Editing a minibinder against an Asgard DUF5615 protein

The target was a DUF5615 domain-containing protein from the Asgard group, possibly a single domain of it.

Target sequence: MALKKAKFLLDENIPLSLKKVFEDQDLFCSTVQAEGWAGIKNGELTEKVKNNNFVLVTRDKDFTFLWQKHKIKVIYIAIEPAIADFIKPRLVDLLTEWTYDLSKHFLLILQKDTIRFWR

Starting binder: NRENRIYDLRFVFRPAGREENKRRVRRIVLEADPEMRYVTKGVPDDELVFEGVRAAGSREALARVSAEGVDIPFIEMKLRGYLPNQ

Computed backbone of the complex, before any changes:
Amino acid sequence: MALKKAKFLLDENIPLSLKKVFEDQDLFCSTVQAEGWAGIKNGELTEKVKNNNFVLVTRDKDFTFLWQKHKIKVIYIAIEPAIADFIKPRLVDLLTEWTYDLSKHFLLILQKDTIRFWR
Amino acid sequence: NRENRIYDLRFVFRPAGREENKRRVRRIVLEADPEMRYVTKGVPDDELVFEGVRAAGSREALARVSAEGVDIPFIEMKLRGYLPNQ
Repeated sequence: MALKKAKFLLDENIPLSLKKVFEDQDLFCSTVQAEGWAGIKNGELTEKVKNNNFVLVTRDKDFTFLWQKHKIKVIYIAIEPAIADFIKPRLVDLLTEWTYDLSKHFLLILQKDTIRFWR
Repeated sequence: NRENRIYDLRFVFRPAGREENKRRVRRIVLEADPEMRYVTKGVPDDELVFEGVRAAGSREALARVSAEGVDIPFIEMKLRGYLPNQ
């Protein structure tokens, strides 16, 4: 049930149609736009993510450095091209087969054929 | 067809403290998936490294080790292909 209790947040650089991927699996998913955080700087977004216990879903590689320093939970999307149809199948697979510990900060890198998890 | 997926799997565990904890974690992993390969060459003394090719037993191993509170600094799952259709 740990996954079902998680709160996902889509960064501005994530196709909004991917919100439905989370919702189709009965997972909570908000967006920076819906939270009123569109356009805020990465330092401020980091604070919001931590304070609200979000799992940030982003294509901004700054968060591959910020996750450990600020102890936040990050899914970094490293799929090219960054088109919803290319990302969606890999994201569906990730969420369906989720085995990663959500109790602490982490970095999960989602690539076309590879998942890497760091803690 | 997810059940037919072939992966290159690599898990790194960092059990705290003594060799007893390393042996316990190794036993848990191999009981969950006997086909996992325990890697010893080039591995730091405070780490256990396992490599495997199927996700099902590996997920159970990860779940059981995680439930013990063992640090898991790295997991890699790389899709390589599919088993032939039967």

All structures here were computed, and every outcome rests on a prediction about the interface, not a measured affinity.

1. The first trial put valine in place of the binder's Ile72 and glutamine in place of Leu79. Ile72 had grazed the target's Phe117 and Arg119, while Leu79 lay against its Asp113, their backbones hydrogen-bonded. With these edits, predicted engagement was greatly enhanced, and the variant became the baseline. Val72 only brushed Arg119, and Gln79 kept the backbone bond without the packing. A polar side chain may suit that acidic neighbor better, though neither edit was tested alone.

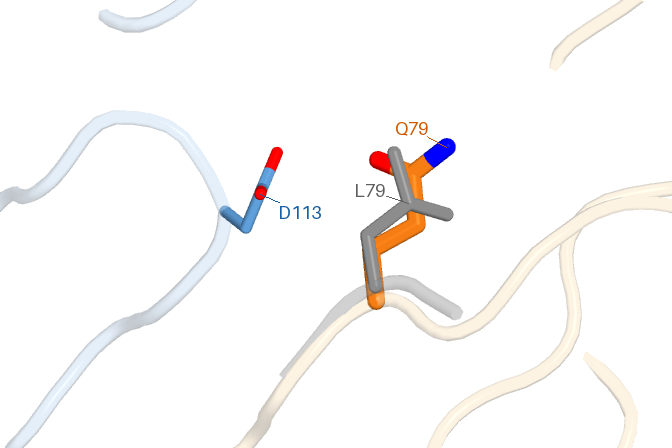
Glutamine in place of Leu79 near the target's Asp113, with the old side chain gray, the new one orange and target residues blue. The close-ups each come from a single predicted structure, whose polar contacts are dashed; the text counts only contacts that most of the models share.

2. Next came isoleucine in place of Phe74 and tyrosine in place of Lys78, both on the binder's third strand. Phe74 had rested on the target's Arg116 and Trp118; Lys78 barely reached its Asp113 and Thr114. Once these were introduced, modelled binding weakened sharply. No reliable pose emerged, so the lost aromatic ring is only one possible cause.

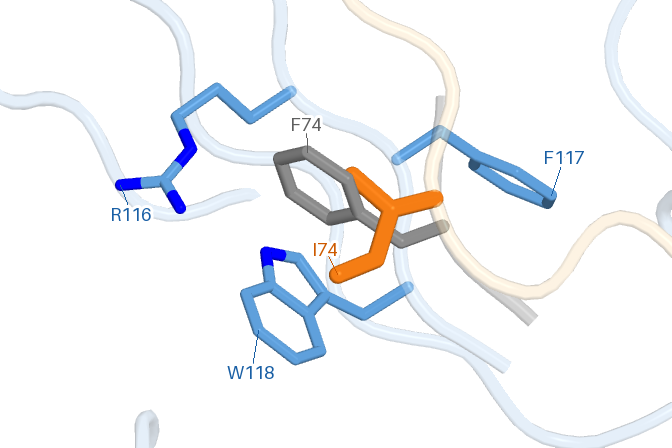
Isoleucine in place of Phe74, with the target's Arg116, Phe117 and Trp118.

3. Histidine went in place of Arg59, on the binder's second helix, and phenylalanine in place of Glu76, on the third strand. They had formed salt bridges with the target's Glu97 and Arg116, respectively. In a word, the prediction was worse, and by a wide margin. The binder could not be placed confidently, perhaps because two charge pairs went at once.

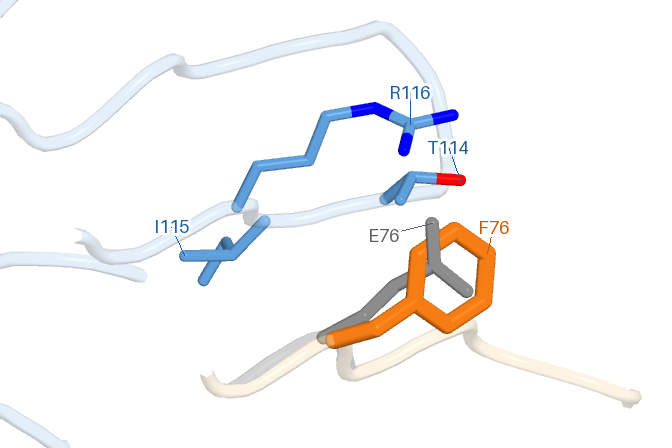
Phenylalanine in place of Glu76, with the target's Thr114, Ile115 and Arg116.

4. This trial put methionine in place of Ser66, which had skimmed the target's Thr99 and Asp101 from the second helix, and lysine in place of Gln79, backbone-bonded to its Asp113. The pair was predicted to impair binding. Met66 reached the target's Tyr100, Phe117 and Arg119, but Lys79 sat near its Arg90, and the binder's Arg5 lost a salt bridge to Asp93. Charge repulsion may have outweighed the added packing.

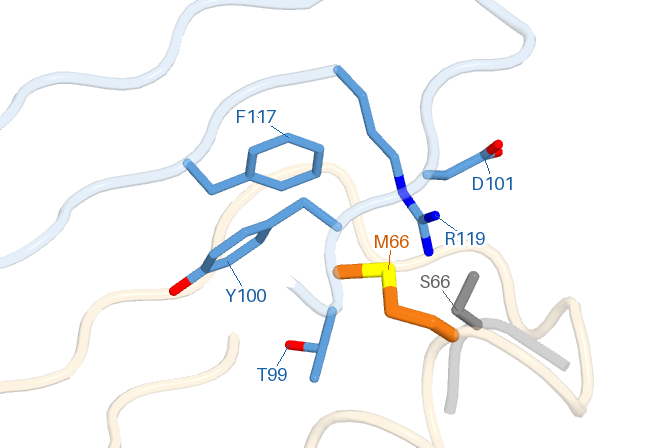
Methionine in place of Ser66, with the target's Thr99, Tyr100, Asp101, Phe117 and Arg119.

5. The binder took glutamine in place of Arg14 and lysine in place of Ser66. From a loop, Arg14 had hydrogen-bonded to the backbone of the target's Arg119; Ser66 made only glancing contact. Predicted engagement was impaired. Gln14 made no lasting contact, and Lys66 lay against the target's Asp101 without a salt bridge. Together with the methionine result, this suggested that long side chains fit poorly at 66.

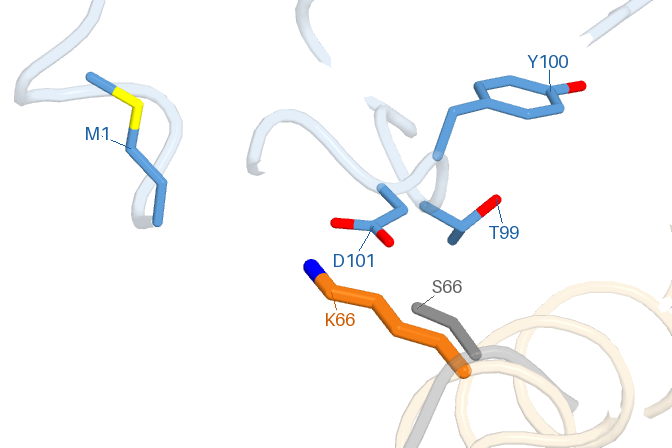
Lysine in place of Ser66, with the target's Met1, Thr99, Tyr100 and Asp101.

6. Here methionine went in place of Arg14, the partner of the target's Arg119 backbone, and phenylalanine in place of Arg59, which had packed against its Glu97 and Thr99. Computed binding stayed about the same, and the baseline stood. Met14 lost contact, while Phe59 kept the packing without the salt bridge. Neither arginine seemed essential, shifting suspicion toward the edits at Ser66 in trial 5 and Glu76 in trial 3.

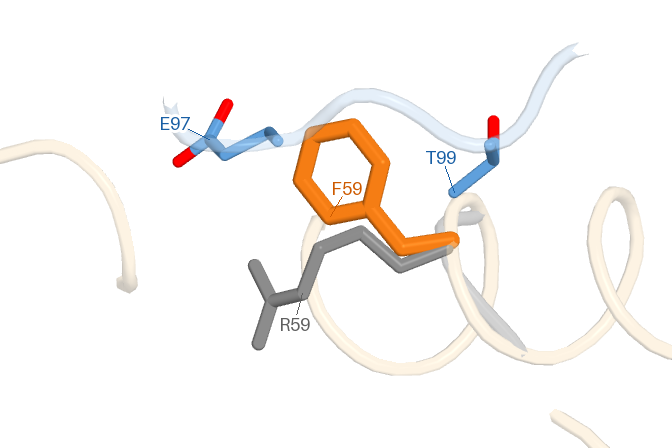
Phenylalanine in place of Arg59, with the target's Glu97 and Thr99.

7. The edits were tryptophan in place of Ile75 and aspartate in place of Met77, whose backbones had paired with the target's Phe117 and Ile115, respectively. The predicted verdict was much worse. Both backbone pairings survived, Trp75 spread onto the target's Tyr100 and Arg119, and Asp77 added a bond to the Ile115 backbone, but the binder's Leu62 lost Tyr100. Crowding, or a charge on this largely hydrophobic face, could explain the drop.

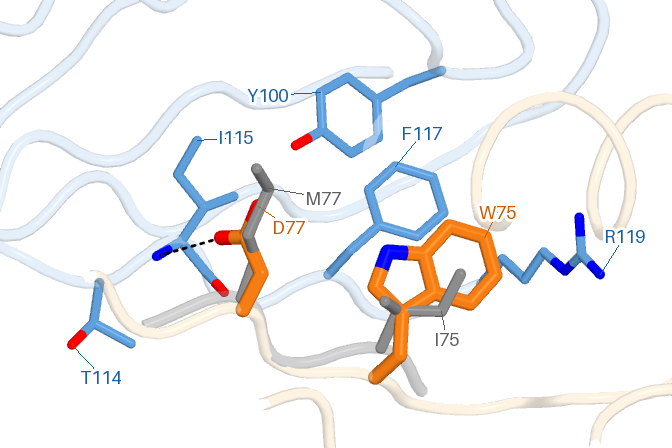
Tryptophan in place of Ile75 and aspartate in place of Met77, with the target's Tyr100, Thr114, Ile115, Phe117 and Arg119.

8. Lysine in place of Ser66 returned, now with leucine in place of Lys78. The old residues had lightly touched the target near Asp101 and Asp113, respectively. The combination was expected to damage binding severely. It yielded no trustworthy pose, leaving no contacts to explain the loss.

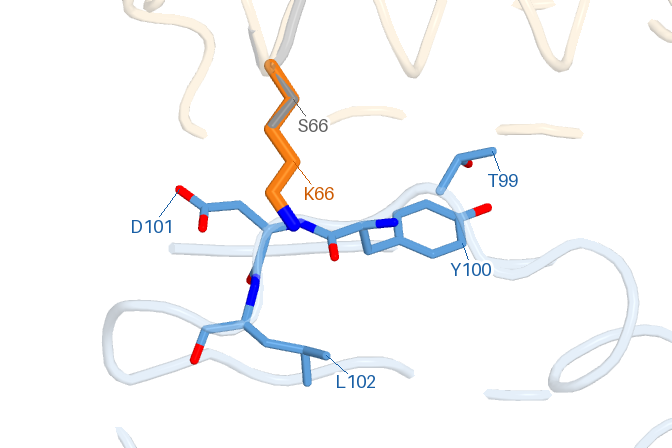
Lysine in place of Ser66, laid onto the baseline's pose, with the target's Thr99, Tyr100, Asp101 and Leu102.

9. This trial paired tyrosine in place of Phe74 with phenylalanine in place of Glu76. Both old residues had leaned on the target's Arg116, Glu76 through a salt bridge. When the binder took these on, predicted engagement fell steeply. Tyr74 kept its packing and added a hydrogen bond to Arg116; Phe76 packed against the target's Thr114 and Arg116 but could not pair charges. Shared with trial 3, Phe76 was the likelier cause.

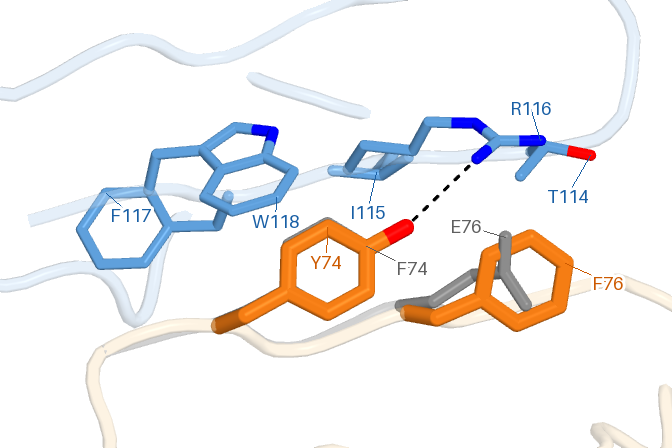
Tyrosine in place of Phe74 and phenylalanine in place of Glu76, with the target's Thr114 through Trp118.

10. Asparagine went in place of Arg5, on the binder's first strand, and leucine in place of Lys78. Arg5 had been salt-bridged to the target's Asp93, and Lys78 had grazed its Asp113 and Thr114. Modelled binding became far weaker. Asn5 made no stable contact, and Leu78 settled against Asp113. Losing a charge pair and setting a hydrophobic group beside an aspartate could both have contributed.

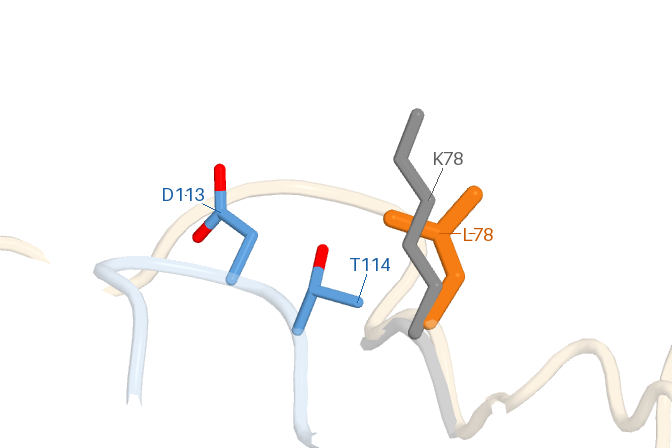
Leucine in place of Lys78, with the target's Asp113 and Thr114.

11. Next were leucine in place of Arg59 and aspartate in place of Glu76, the salt-bridge partners of the target's Glu97 and Arg116. Summed up briefly, the prediction was far worse. There was no dependable pose. Since position 59 had tolerated phenylalanine, charge alone may not suffice at 76: aspartate is shorter than glutamate and less suited to strands.

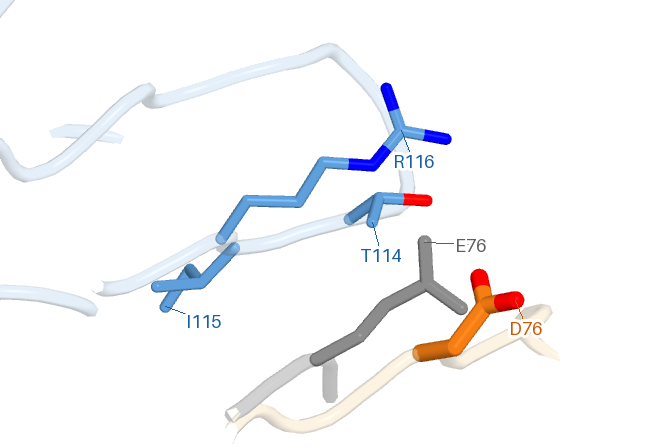
Aspartate in place of Glu76, laid onto the baseline's pose, with the target's Thr114, Ile115 and Arg116.

12. The binder received leucine in place of Val65, a second-helix residue with no steady target contact, and tyrosine in place of Phe74, which lay on the target's Arg116 and Trp118. These edits were predicted to improve binding greatly, and both entered the baseline. Leu65 reached the target's Tyr100, Tyr74 hydrogen-bonded to Arg116, and the helix gained contacts with Trp98 and Thr99. Better seating of the helix and the new hydroxyl may both have helped. The binder's Glu76 lost its salt bridge, so that bond alone seemed not to explain its importance.

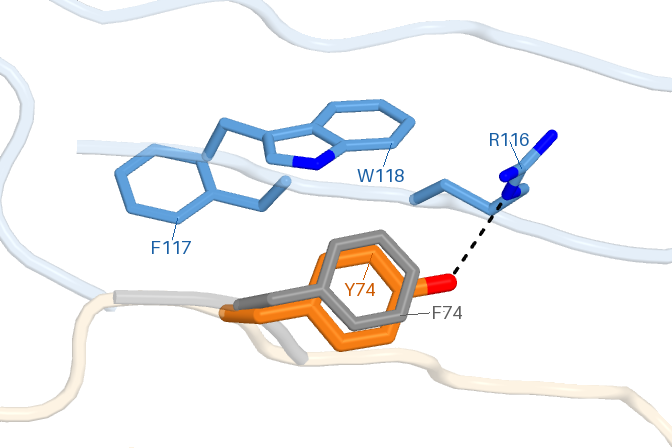
Tyrosine in place of Phe74, with the target's Arg116, Phe117 and Trp118.

13. Phenylalanine went in place of Leu65, which packed against the target's Tyr100, and alanine in place of Lys78, which skimmed its Asp113 and Thr114. Predicted engagement was preserved, and the baseline was unchanged. Both new residues made the same contacts as the old. Position 65 apparently accepted either large hydrophobe, and 78 did not need its charge.

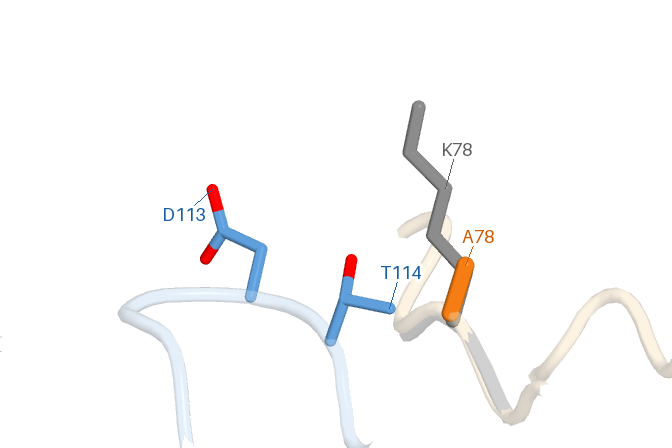
Alanine in place of Lys78, with the target's Asp113 and Thr114.

14. This trial put serine in place of Ala55, a second-helix residue just touching the target's Glu97, and glycine in place of Gln79, backbone-bonded to its Asp113. Computed binding held about level, so neither was kept. Ser55 hydrogen-bonded to Glu97, and Gly79 retained the backbone bond, which was presumably what mattered there.

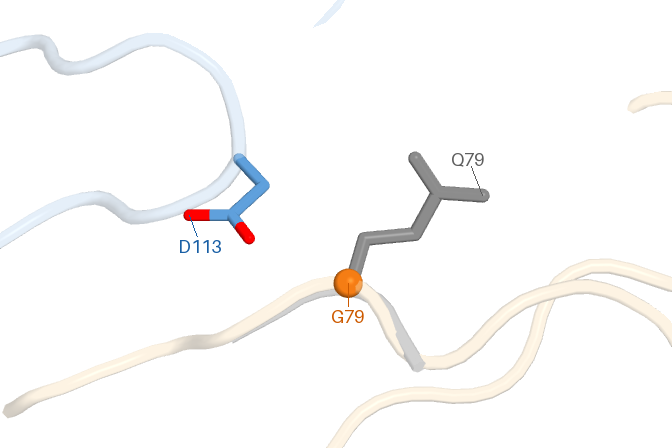
Glycine in place of Gln79, with the target's Asp113.

15. Leucine went in place of Val70, a loop residue making a backbone hydrogen bond to the target's Tyr100, and arginine in place of Lys78, which lightly touched its Asp113. In a word, the prediction was neutral, and the baseline stayed. Leu70 kept the bond, and Arg78 formed a salt bridge with Asp113, perhaps too exposed to add much.

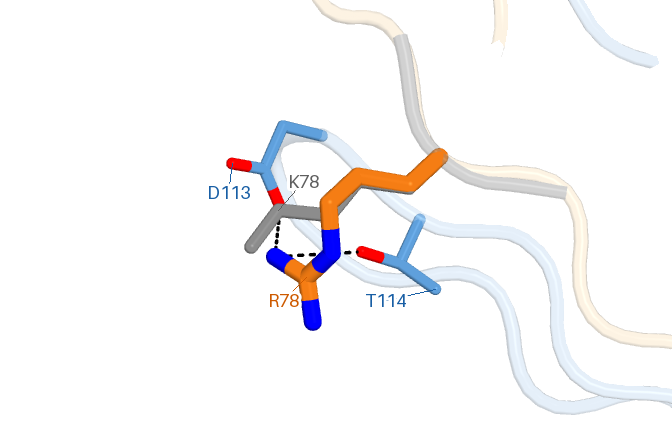
Arginine in place of Lys78, with the target's Asp113 and Thr114.

16. The edits were proline in place of Leu65, which rested on the target's Tyr100, and isoleucine in place of Lys78, beside its Asp113 and Thr114. They were predicted to impair binding badly. No credible pose was found. Proline may have disrupted the helix, and every variant with a bulky uncharged residue at 78 had fared poorly, though always alongside another edit.

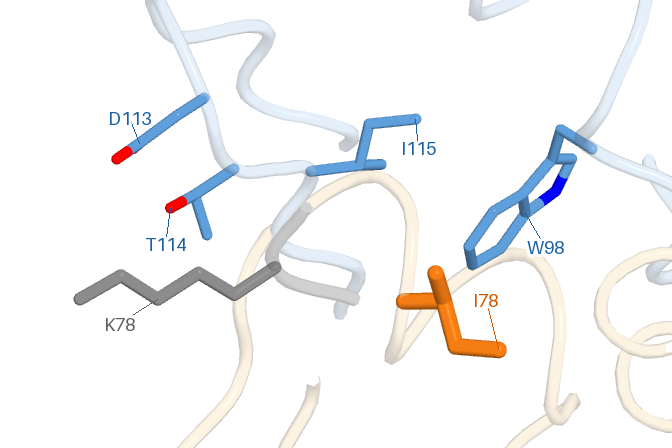
Isoleucine in place of Lys78, laid onto the baseline's pose, with the target's Trp98, Asp113, Thr114 and Ile115.

The best design came from trial 12, carrying Leu65, Val72, Tyr74 and Gln79. Its interface was confidently modelled, and its predicted binding far exceeded the starting design's.

Final binder: NRENRIYDLRFVFRPAGREENKRRVRRIVLEADPEMRYVTKGVPDDELVFEGVRAAGSREALARLSAEGVDVPYIEMKQRGYLPNQ

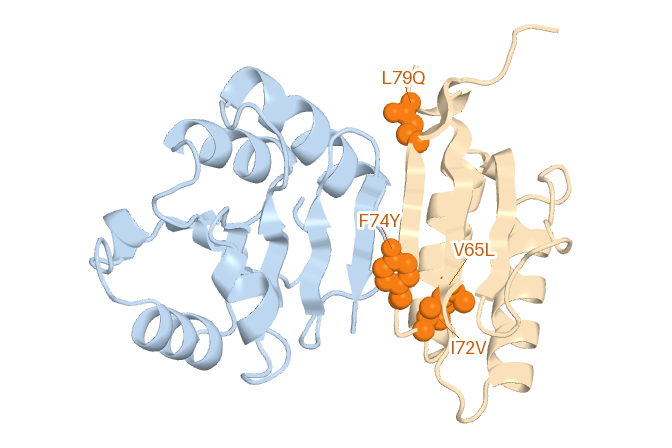
The final complex, with the target pale blue, the binder pale orange and side chains that differ from the start as orange spheres.

For this target, the predictions favored a binder strand pairing its backbone with the target's Asp113, Ile115, Phe117 and Arg119. Along that strand, they favored an aromatic residue at 74 over the target's Arg116 and Trp118, glutamate at 76, and moderate hydrophobes at 75 and 77 facing its Trp98 and neighbors. On the helix, they favored Leu62 and a large hydrophobe at 65 against the target's Tyr100, with a small serine at 66. The binder's Arg2 and Arg5 complemented the target's Asp93, while positions 14 and 59 allowed some substitution.

Since edits came in pairs, the cautions are inferences. The predictions disfavored replacing the binder's Glu76 or Arg5, long side chains at 66, proline at 65, tryptophan at 75 with aspartate at 77, bulky uncharged residues at 78, and possibly a positive charge at 79 near the target's Arg90.